The surface covered by the binder ran along an exposed β-strand of the ribonuclease P protein component from Prevotellaceae and spread onto the neighboring helices and loops. It combined open backbone hydrogen-bonding groups, several hydrophobic side chains and many positive charges. The binder was a 64-residue minibinder. All structures and outcomes given here were computed with a structural model, and although plausible, they have not been verified by experiment.

Target sequence: MSTSDFPRRYTFGKPEHLCLERDINQLFSSRQKSIIAFPLRLLMLVVPYSGSGPHAKVLISVSKRHFKHAVDRNRAKRQVREAYRLQKHRLLEHIPEQSAVHLAFIWLSDDPMPSDLVHKRMLTLLNRAADRLQMGEAPQSTPQ

Starting binder sequence: MSEEQRELEFMLRYLGRVLARADAENPADRARVARILRIMRERFPGYEIEVVLDGVRIPELAEN

The predicted pose of the binder on its target:
């Protein structure tokens, strides 16, 4: 029997999708703090962990305002998905055990982008998001 | 969608076009991005936006 604690996973399956309307609305509600590393914008919300499933759920958004044709939007979504799945450990390893995160990656460019650029900017966002998790910790000593 | 949200999205598209051409090693480009972020902070005080340009954080600071 395999454990769920395998070292790093590079997949991005359906349980990792942020899809409940309530959760999406909560993520996009007021007073957002966001990080931009062009061509991407990241929104992140820390929530209590539900007790099962992945610690991160992700929405990827590419608006018709940027690309008229669906093939171009789907290509951009695929680029972001690929970049996330390969690098998500940079953030996931820093999520406290009792917490989960909801993420949105929002495309900002009117132009297509090279995949290696999207990959580099995703890394920037994930590292910065991990830093914000550390800054958001209360000065809670867990007394030892 | 509120009028404020629509205006924010317009300014984010404008910022995106500026960022597409910005060089993080060029002080003038960094200053231009910082000025835009200051304008956005004044216009949209309920939102906090951080920009990282090629690994350099661009703060929302006033320029002298």
């Amino acid at each position: 029997m395999s454990t769920s604690d395998f070292p790093r996973r590079y997949t991005f399956g359906k349980p990792e999708h942020l899809c409940l309307e309530r959760d999406i609305n909560q993520l996009f509600s007021s007073r957002q703090k966001s990080i931009i590393a062009f061509p991407l914008r990241l929104l992140m919300l820390v929530v209590p962990y539900s007790g099962s499933g992945p610690h991160a759920k992700v929405l990827i958004s590419v608006s018709k305002r940027h690309f008229k044709h669906a093939v171009d939007r789907n290509r951009a979504k695929r680029q972001v998905r690929e970049a996330y799945r390969l690098q998500k450990h940079r953030l996931l390893e820093h999520i406290p055990e009792q917490s989960a995160v909801h993420l949105a990656f929002i495309w900002l460019s009117d132009d297509p982008m090279p995949s290696d650029l999207v990959h580099k900017r995703m890394l920037t966002l994930l590292n910065r998001a991990a830093d914000r998790l550390q800054m958001g910790e209360a000065p809670q000593s867990t007394p030892q | 969608m509120s009028e404020e949200q629509r205006e924010l999205e317009f300014m984010l598209r404008y910022l995106g076009r500026v960022l597409a051409r910005a060089d993080a090693e060029n002080p003038a480009d960094r200053a231009r991005v910082a000025r835009i972020l200051r304008i956005m902070r004044e216009r949209f005080p309920g939102y906090e936006i951080e920009v990282v340009l090629d690994g350099v954080r661009i703060p929302e600071l006033a320029e002298n």

In the starting design, a binder strand containing Glu48, Glu50 and Val52 paired with the target backbone from Gln32 to Ile36. The binder's first helix lay across target Phe38 and Arg41. Each step was compared with the working design, the best one found up to that point. Substitutions always refer to the binder.

The first step was V52I, in the binder strand, where the valine formed a backbone hydrogen bond with target Ile36 and rested against target Thr124. The variant was predicted to bind more tightly and became the working design. Isoleucine kept both interactions and also reached target Ile35 and Arg128. Its extra methyl group probably filled space between the target's strand and helix while preserving the β-branched shape that suits a strand. Elsewhere, binder Arg13 lost its packing with target His66, and binder Arg57 its packing with target Arg128.

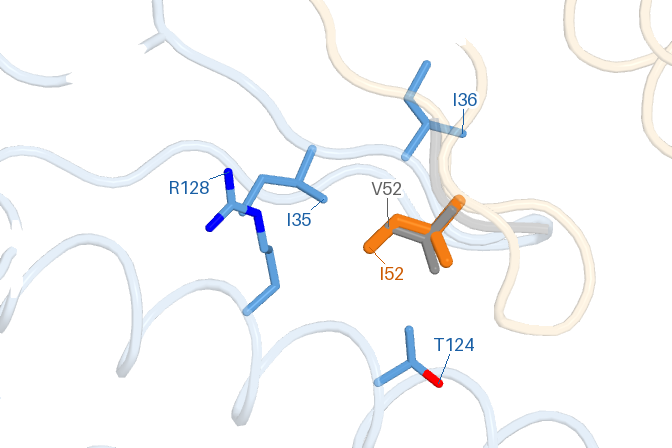
V52I beside target Ile35, Ile36, Thr124 and Arg128, with the old side chain in gray, the new one in orange and target residues in blue. Throughout, dashed lines are the polar contacts of just the one model drawn; only those that persist from model to model count as bonds in the text.

G16A changed a glycine in the first helix that only grazed target Phe38. The modelled interface improved, and the alanine was kept. Its methyl group sat against the Phe38 ring, adding a small nonpolar contact. Alanine also favors a helix more than glycine does, which may have contributed.

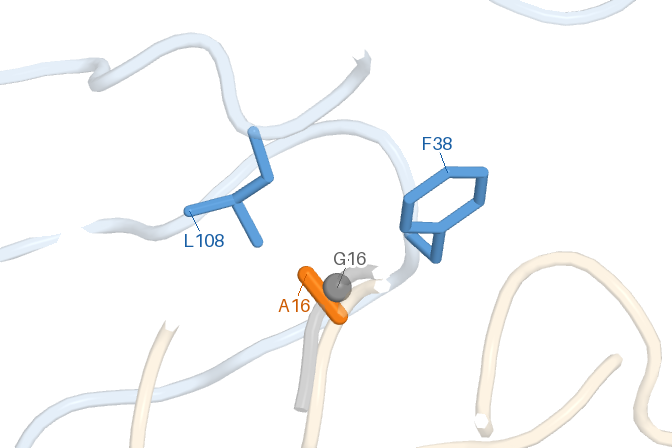
G16A with target Phe38 and Leu108.

Near the start of the same helix, Q5R replaced a glutamine that had no lasting contact with the target. Predicted binding was essentially unchanged, so the glutamine stayed. The arginine merely brushed target Phe28, apparently too lightly to matter.

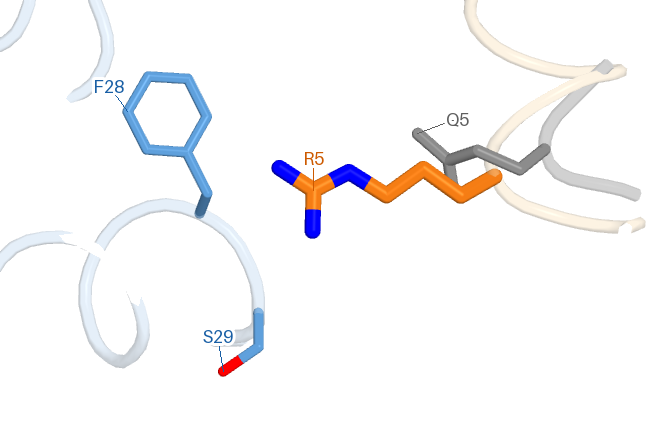
Q5R near target Phe28 and Ser29.

The next step combined L8F and L12I in the first helix. Leu8 made no regular contact with the target, while Leu12 lightly touched target Ile36 and Arg41. This was a better predicted binder, and both substitutions were carried forward. Ile12 settled against target Arg41, whose long side chain offers a nonpolar surface, and Phe8 skimmed the same residue. Along the helix, binder Gln5 gained a hydrogen bond to the backbone of target Phe28, binder Glu9 a salt bridge with target Arg41, and binder Ala16 a contact with target Leu108. These gains suggested a better seated helix, although the contributions of the two substitutions could not be separated.

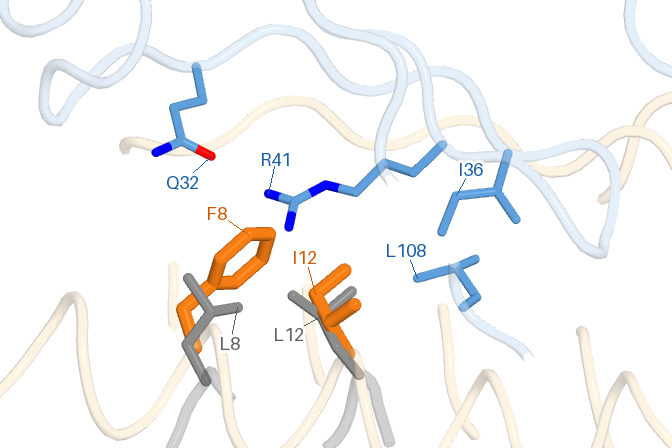
L8F and L12I with target Gln32, Ile36, Arg41 and Leu108.

Q5R was then tried together with V33I, I49V and L61A. Gln5 now hydrogen-bonded to the backbone of target Phe28, and Ile49, in the strand, lay against target Ile36. Val33 in the second helix and Leu61 in a loop did not engage the target. The combination was predicted to bind more tightly, and all four substitutions entered the working design. Arg5 kept the hydrogen bond and added packing against Phe28, and Val49 still met Ile36. Ile33 and Ala61 remained out of contact, and binder Asp54 lost a salt bridge with target Lys120. The closer fit at Phe28 may have helped, but Q5R alone had made no difference in the earlier background, and no single substitution could be credited.

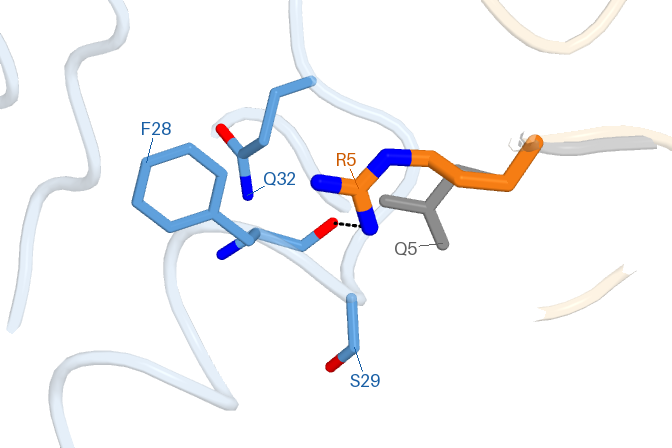
Q5R with target Phe28, Ser29 and Gln32.

R13K altered a first-helix arginine that leaned against target Arg65, bringing two positive charges together. The substitution was predicted to be harmless but no help, and it was not adopted. Lysine gave up the packing and still placed a positive charge near Arg65, which suggested that the packing was worth little.

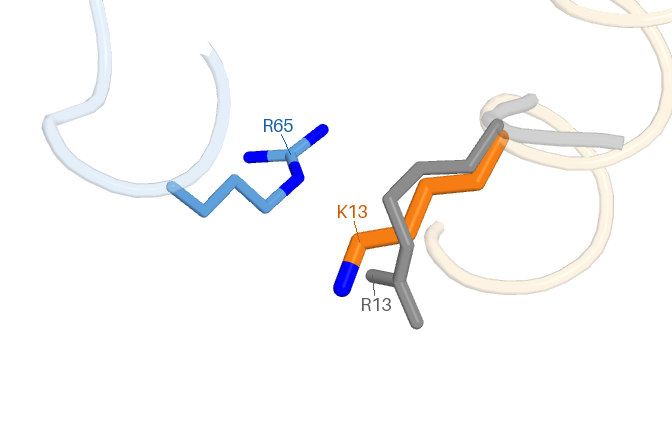
R13K next to target Arg65.

E4Q, E9L, A16Q and R17D were made together in the first helix. Glu9 formed the salt bridge with target Arg41 and Ala16 touched target Leu108, whereas Glu4 and Arg17 had no consistent partner on the target. The modelled interface deteriorated sharply, and the set was discarded. Gln4 made no contact, and Leu9 only grazed Arg41. Gln16 stayed against Leu108 and hydrogen-bonded to its backbone, and binder Val51 gained a contact with target Ile36. Asp17, however, sat near the equally negative target Asp110. That repulsion, or the burden of fitting a larger polar residue at position 16, may have outweighed the new contacts, but neither was tested alone.

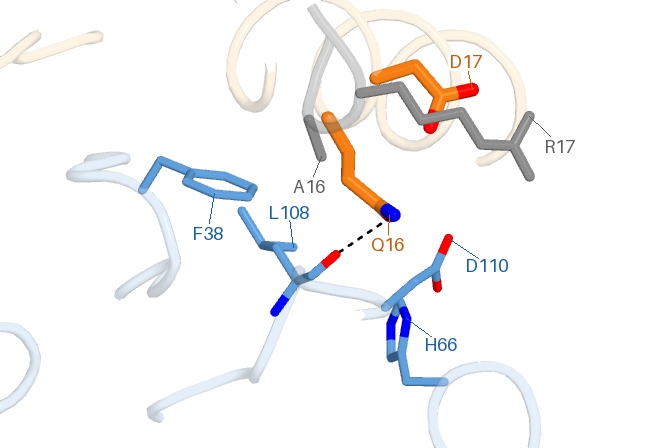
A16Q and R17D with target Phe38, His66, Leu108 and Asp110.

The pair E9A and A16P again replaced the binder residues that met target Arg41 and Leu108, respectively. The result was a much poorer predicted binder and was set aside. Ala9 no longer reached the target. Pro16 contacted both target Phe38 and Leu108, and binder Ile52 regained contact with target Ile35, so the contacts alone did not readily explain so large a loss. Proline lacks the backbone NH needed for helical hydrogen bonding and may have strained the helix.

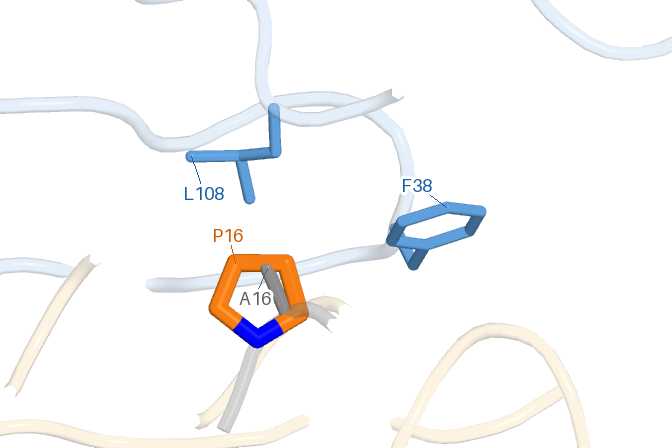
A16P against target Phe38 and Leu108.

E9M changed only the glutamate that paired with target Arg41. Binding was predicted to be about as strong as before, and Glu9 was retained. Methionine made just a glancing contact with Arg41. The salt bridge therefore seemed dispensable, and its loss was unlikely to be the whole cause of the two preceding declines.

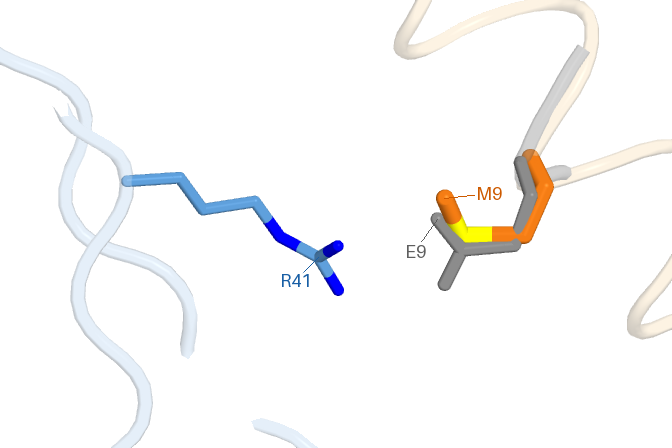
E9M beside target Arg41.

E60P replaced a loop residue near the binder's C terminus that lay clear of the target. The modelled interface neither improved nor deteriorated, and the working design stood. The proline made no contact either, and a loop presumably accommodated its rigid backbone more easily than a helix would.

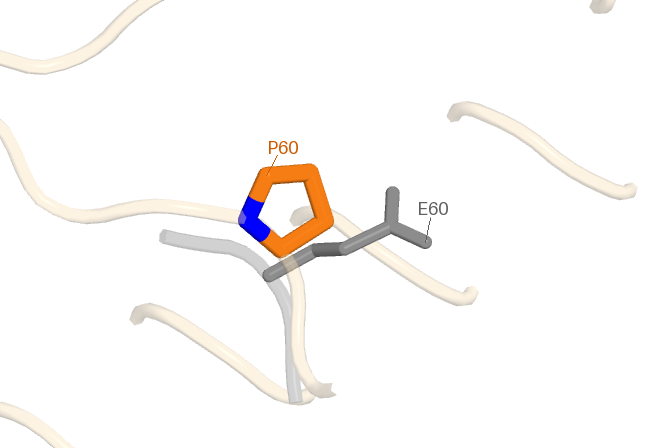
E60P, with no target residue close enough to be drawn.

The following step paired R13A with R41K. Binder Arg13 lay against target Arg65, while the binder's own Arg41, in its second helix, did not engage the target. The pair was predicted to be neutral and was not kept. Neither new residue held a contact with the target, although binder Glu48 gained a salt bridge with target Arg132. Any relief of repulsion at position 13 may have been offset by lost packing, or both effects may have been small.

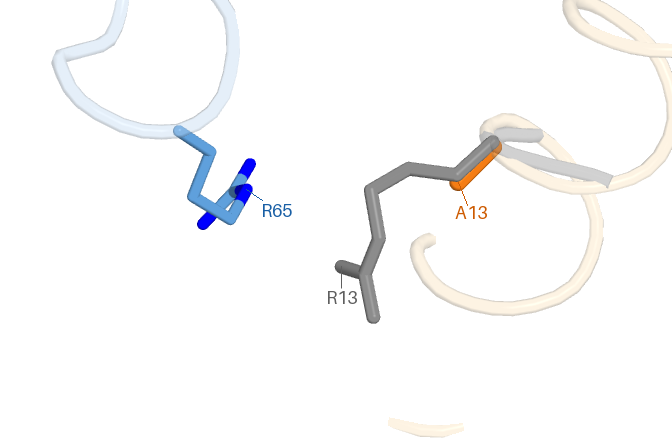
R13A near target Arg65.

E9D, A20T, E50V and I52N spanned the helix and the strand. Glu9 paired with target Arg41, and Ala20 touched target Phe38. Glu50 made backbone hydrogen bonds with target Ser34 and Ile36 and both packed and formed a salt bridge with target Arg128. Ile52 bonded to the Ile36 backbone and lay against target Thr124 and Arg128. The variant was predicted to bind far more weakly and was dropped. The model could not place it reliably on the target, so no new contacts could be assigned. Putting a polar asparagine, which is poorly suited to strands, in place of Ile52 was one plausible cause among the four.

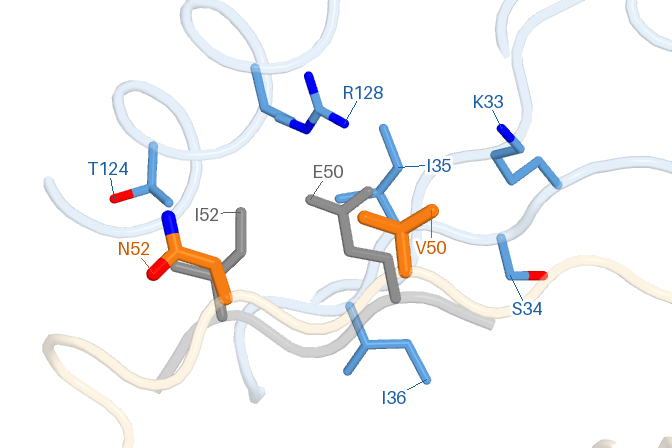
E50V and I52N, laid onto the working design's pose, with target Lys33 to Ile36, Thr124 and Arg128.

Y47F and E50Y changed a loop tyrosine that brushed target Gln32 and the strand glutamate that paired with target Arg128. This variant was an equally good predicted binder and did not replace the working design. Phe47 lay more firmly against Gln32. Tyr50 kept the backbone hydrogen bonds and rested on target Ile35 and Arg128, while binder Glu48 again formed a salt bridge with target Arg132. These gains may have compensated for the lost salt bridge at position 50.

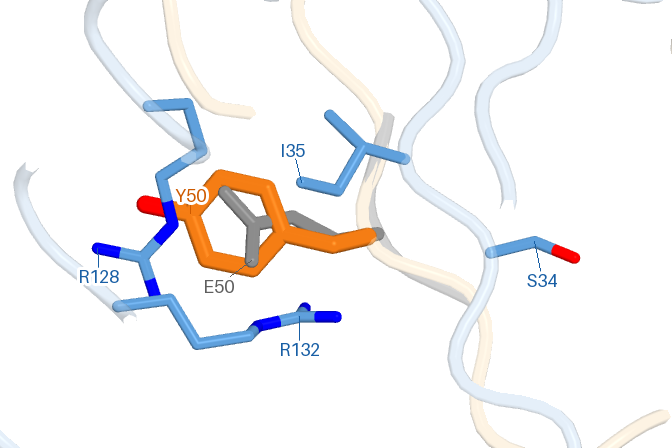
E50Y with target Ser34, Ile35, Arg128 and Arg132.

I12V, L15W, L19V and I52T all altered hydrophobic residues. In the helix, Ile12 met target Arg41, Leu15 grazed target Ile36 and Leu19 rested on target Phe38. In the strand, Ile52 bonded to the Ile36 backbone and contacted target Thr124 and Arg128. Together the substitutions were predicted to be very harmful, and none was kept. Again no trustworthy bound arrangement emerged. Shortening three side chains probably thinned the nonpolar packing, and tryptophan may have been too bulky, but the individual effects were unresolved.

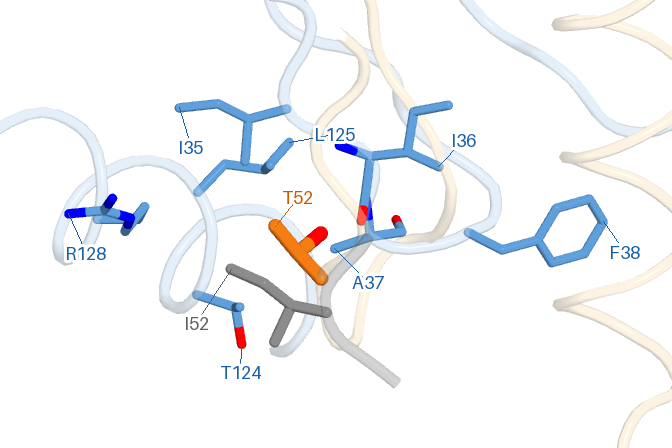
I52T, laid onto the working design's pose, with target Ile35 to Phe38, Thr124, Leu125 and Arg128.

R5M and R13D removed two arginines from the first helix. Arg5 packed against target Phe28 and hydrogen-bonded to its backbone, and Arg13 adjoined target Arg65. Predicted binding stayed level, and both arginines were retained. Met5 touched Phe28 only faintly, whereas Asp13 formed a salt bridge with Arg65. The loss and the gain may have cancelled, or both sites may have mattered little.

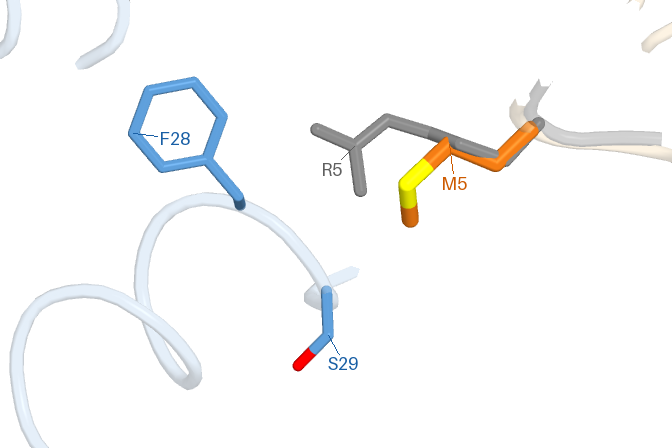
R5M near target Phe28 and Ser29.

G46D added a side chain in the loop before the binder strand, where the glycine barely reached target Arg31. The modelled interface was of much the same quality, and the substitution was not adopted. Asp46 packed against Arg31 and formed both a backbone hydrogen bond and a salt bridge with it. These contacts did not explain the flat outcome, although charge pairs exposed to water often contribute little.

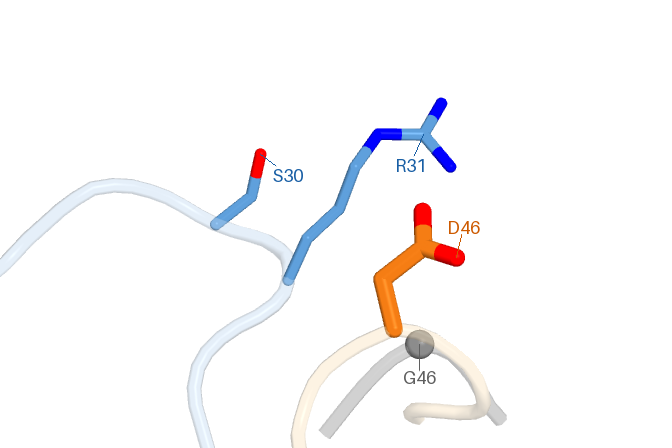
G46D with target Ser30 and Arg31.

The best design overall was the one reached in the fifth step, carrying Q5R, L8F, L12I, G16A, V33I, I49V, V52I and L61A. It was predicted to bind far more tightly than the starting design, and its interface was modelled with confidence.

Final binder sequence: MSEERREFEFMIRYLARVLARADAENPADRARIARILRIMRERFPGYEVEVILDGVRIPEAAEN

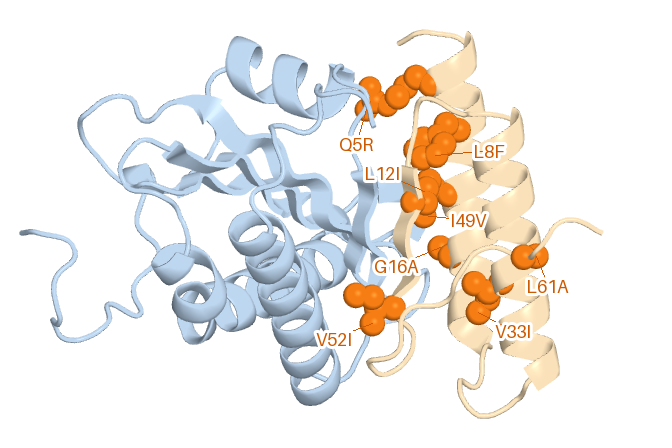
The final complex, with the target in pale blue, the binder in pale orange and side chains that differ from the start as orange spheres.

Overall, the predictions favored a binder strand whose positions 48, 50 and 52 paired with the backbone of target Ser34 and Ile36, supported by nonpolar packing. Isoleucine was preferred at position 52, against target Thr124 and Arg128, and valine served at 49, against target Ile36. Position 50 accepted glutamate or, alongside Y47F, tyrosine. On the helix, the favored arrangement had Ile12 against target Arg41, a small alanine at 16 near target Phe38 and Leu108, and Leu19 and Ala20 over Phe38. Binder Arg5 reached target Phe28 but was not shown to be essential.

Despite the target's many positive charges, added salt bridges at target Arg31 and Arg65 brought no net predicted gain, and positions 9 and 13 tolerated varied side chains. The predictions argued against polar residues at 52, proline or glutamine at 16, an acidic residue at 17 near target Asp110, and shorter side chains at 12 and 19 with a bulky one at 15. Each of these cautions came from combined substitutions and was therefore less certain than the individual benefits predicted for Ile52 and Ala16.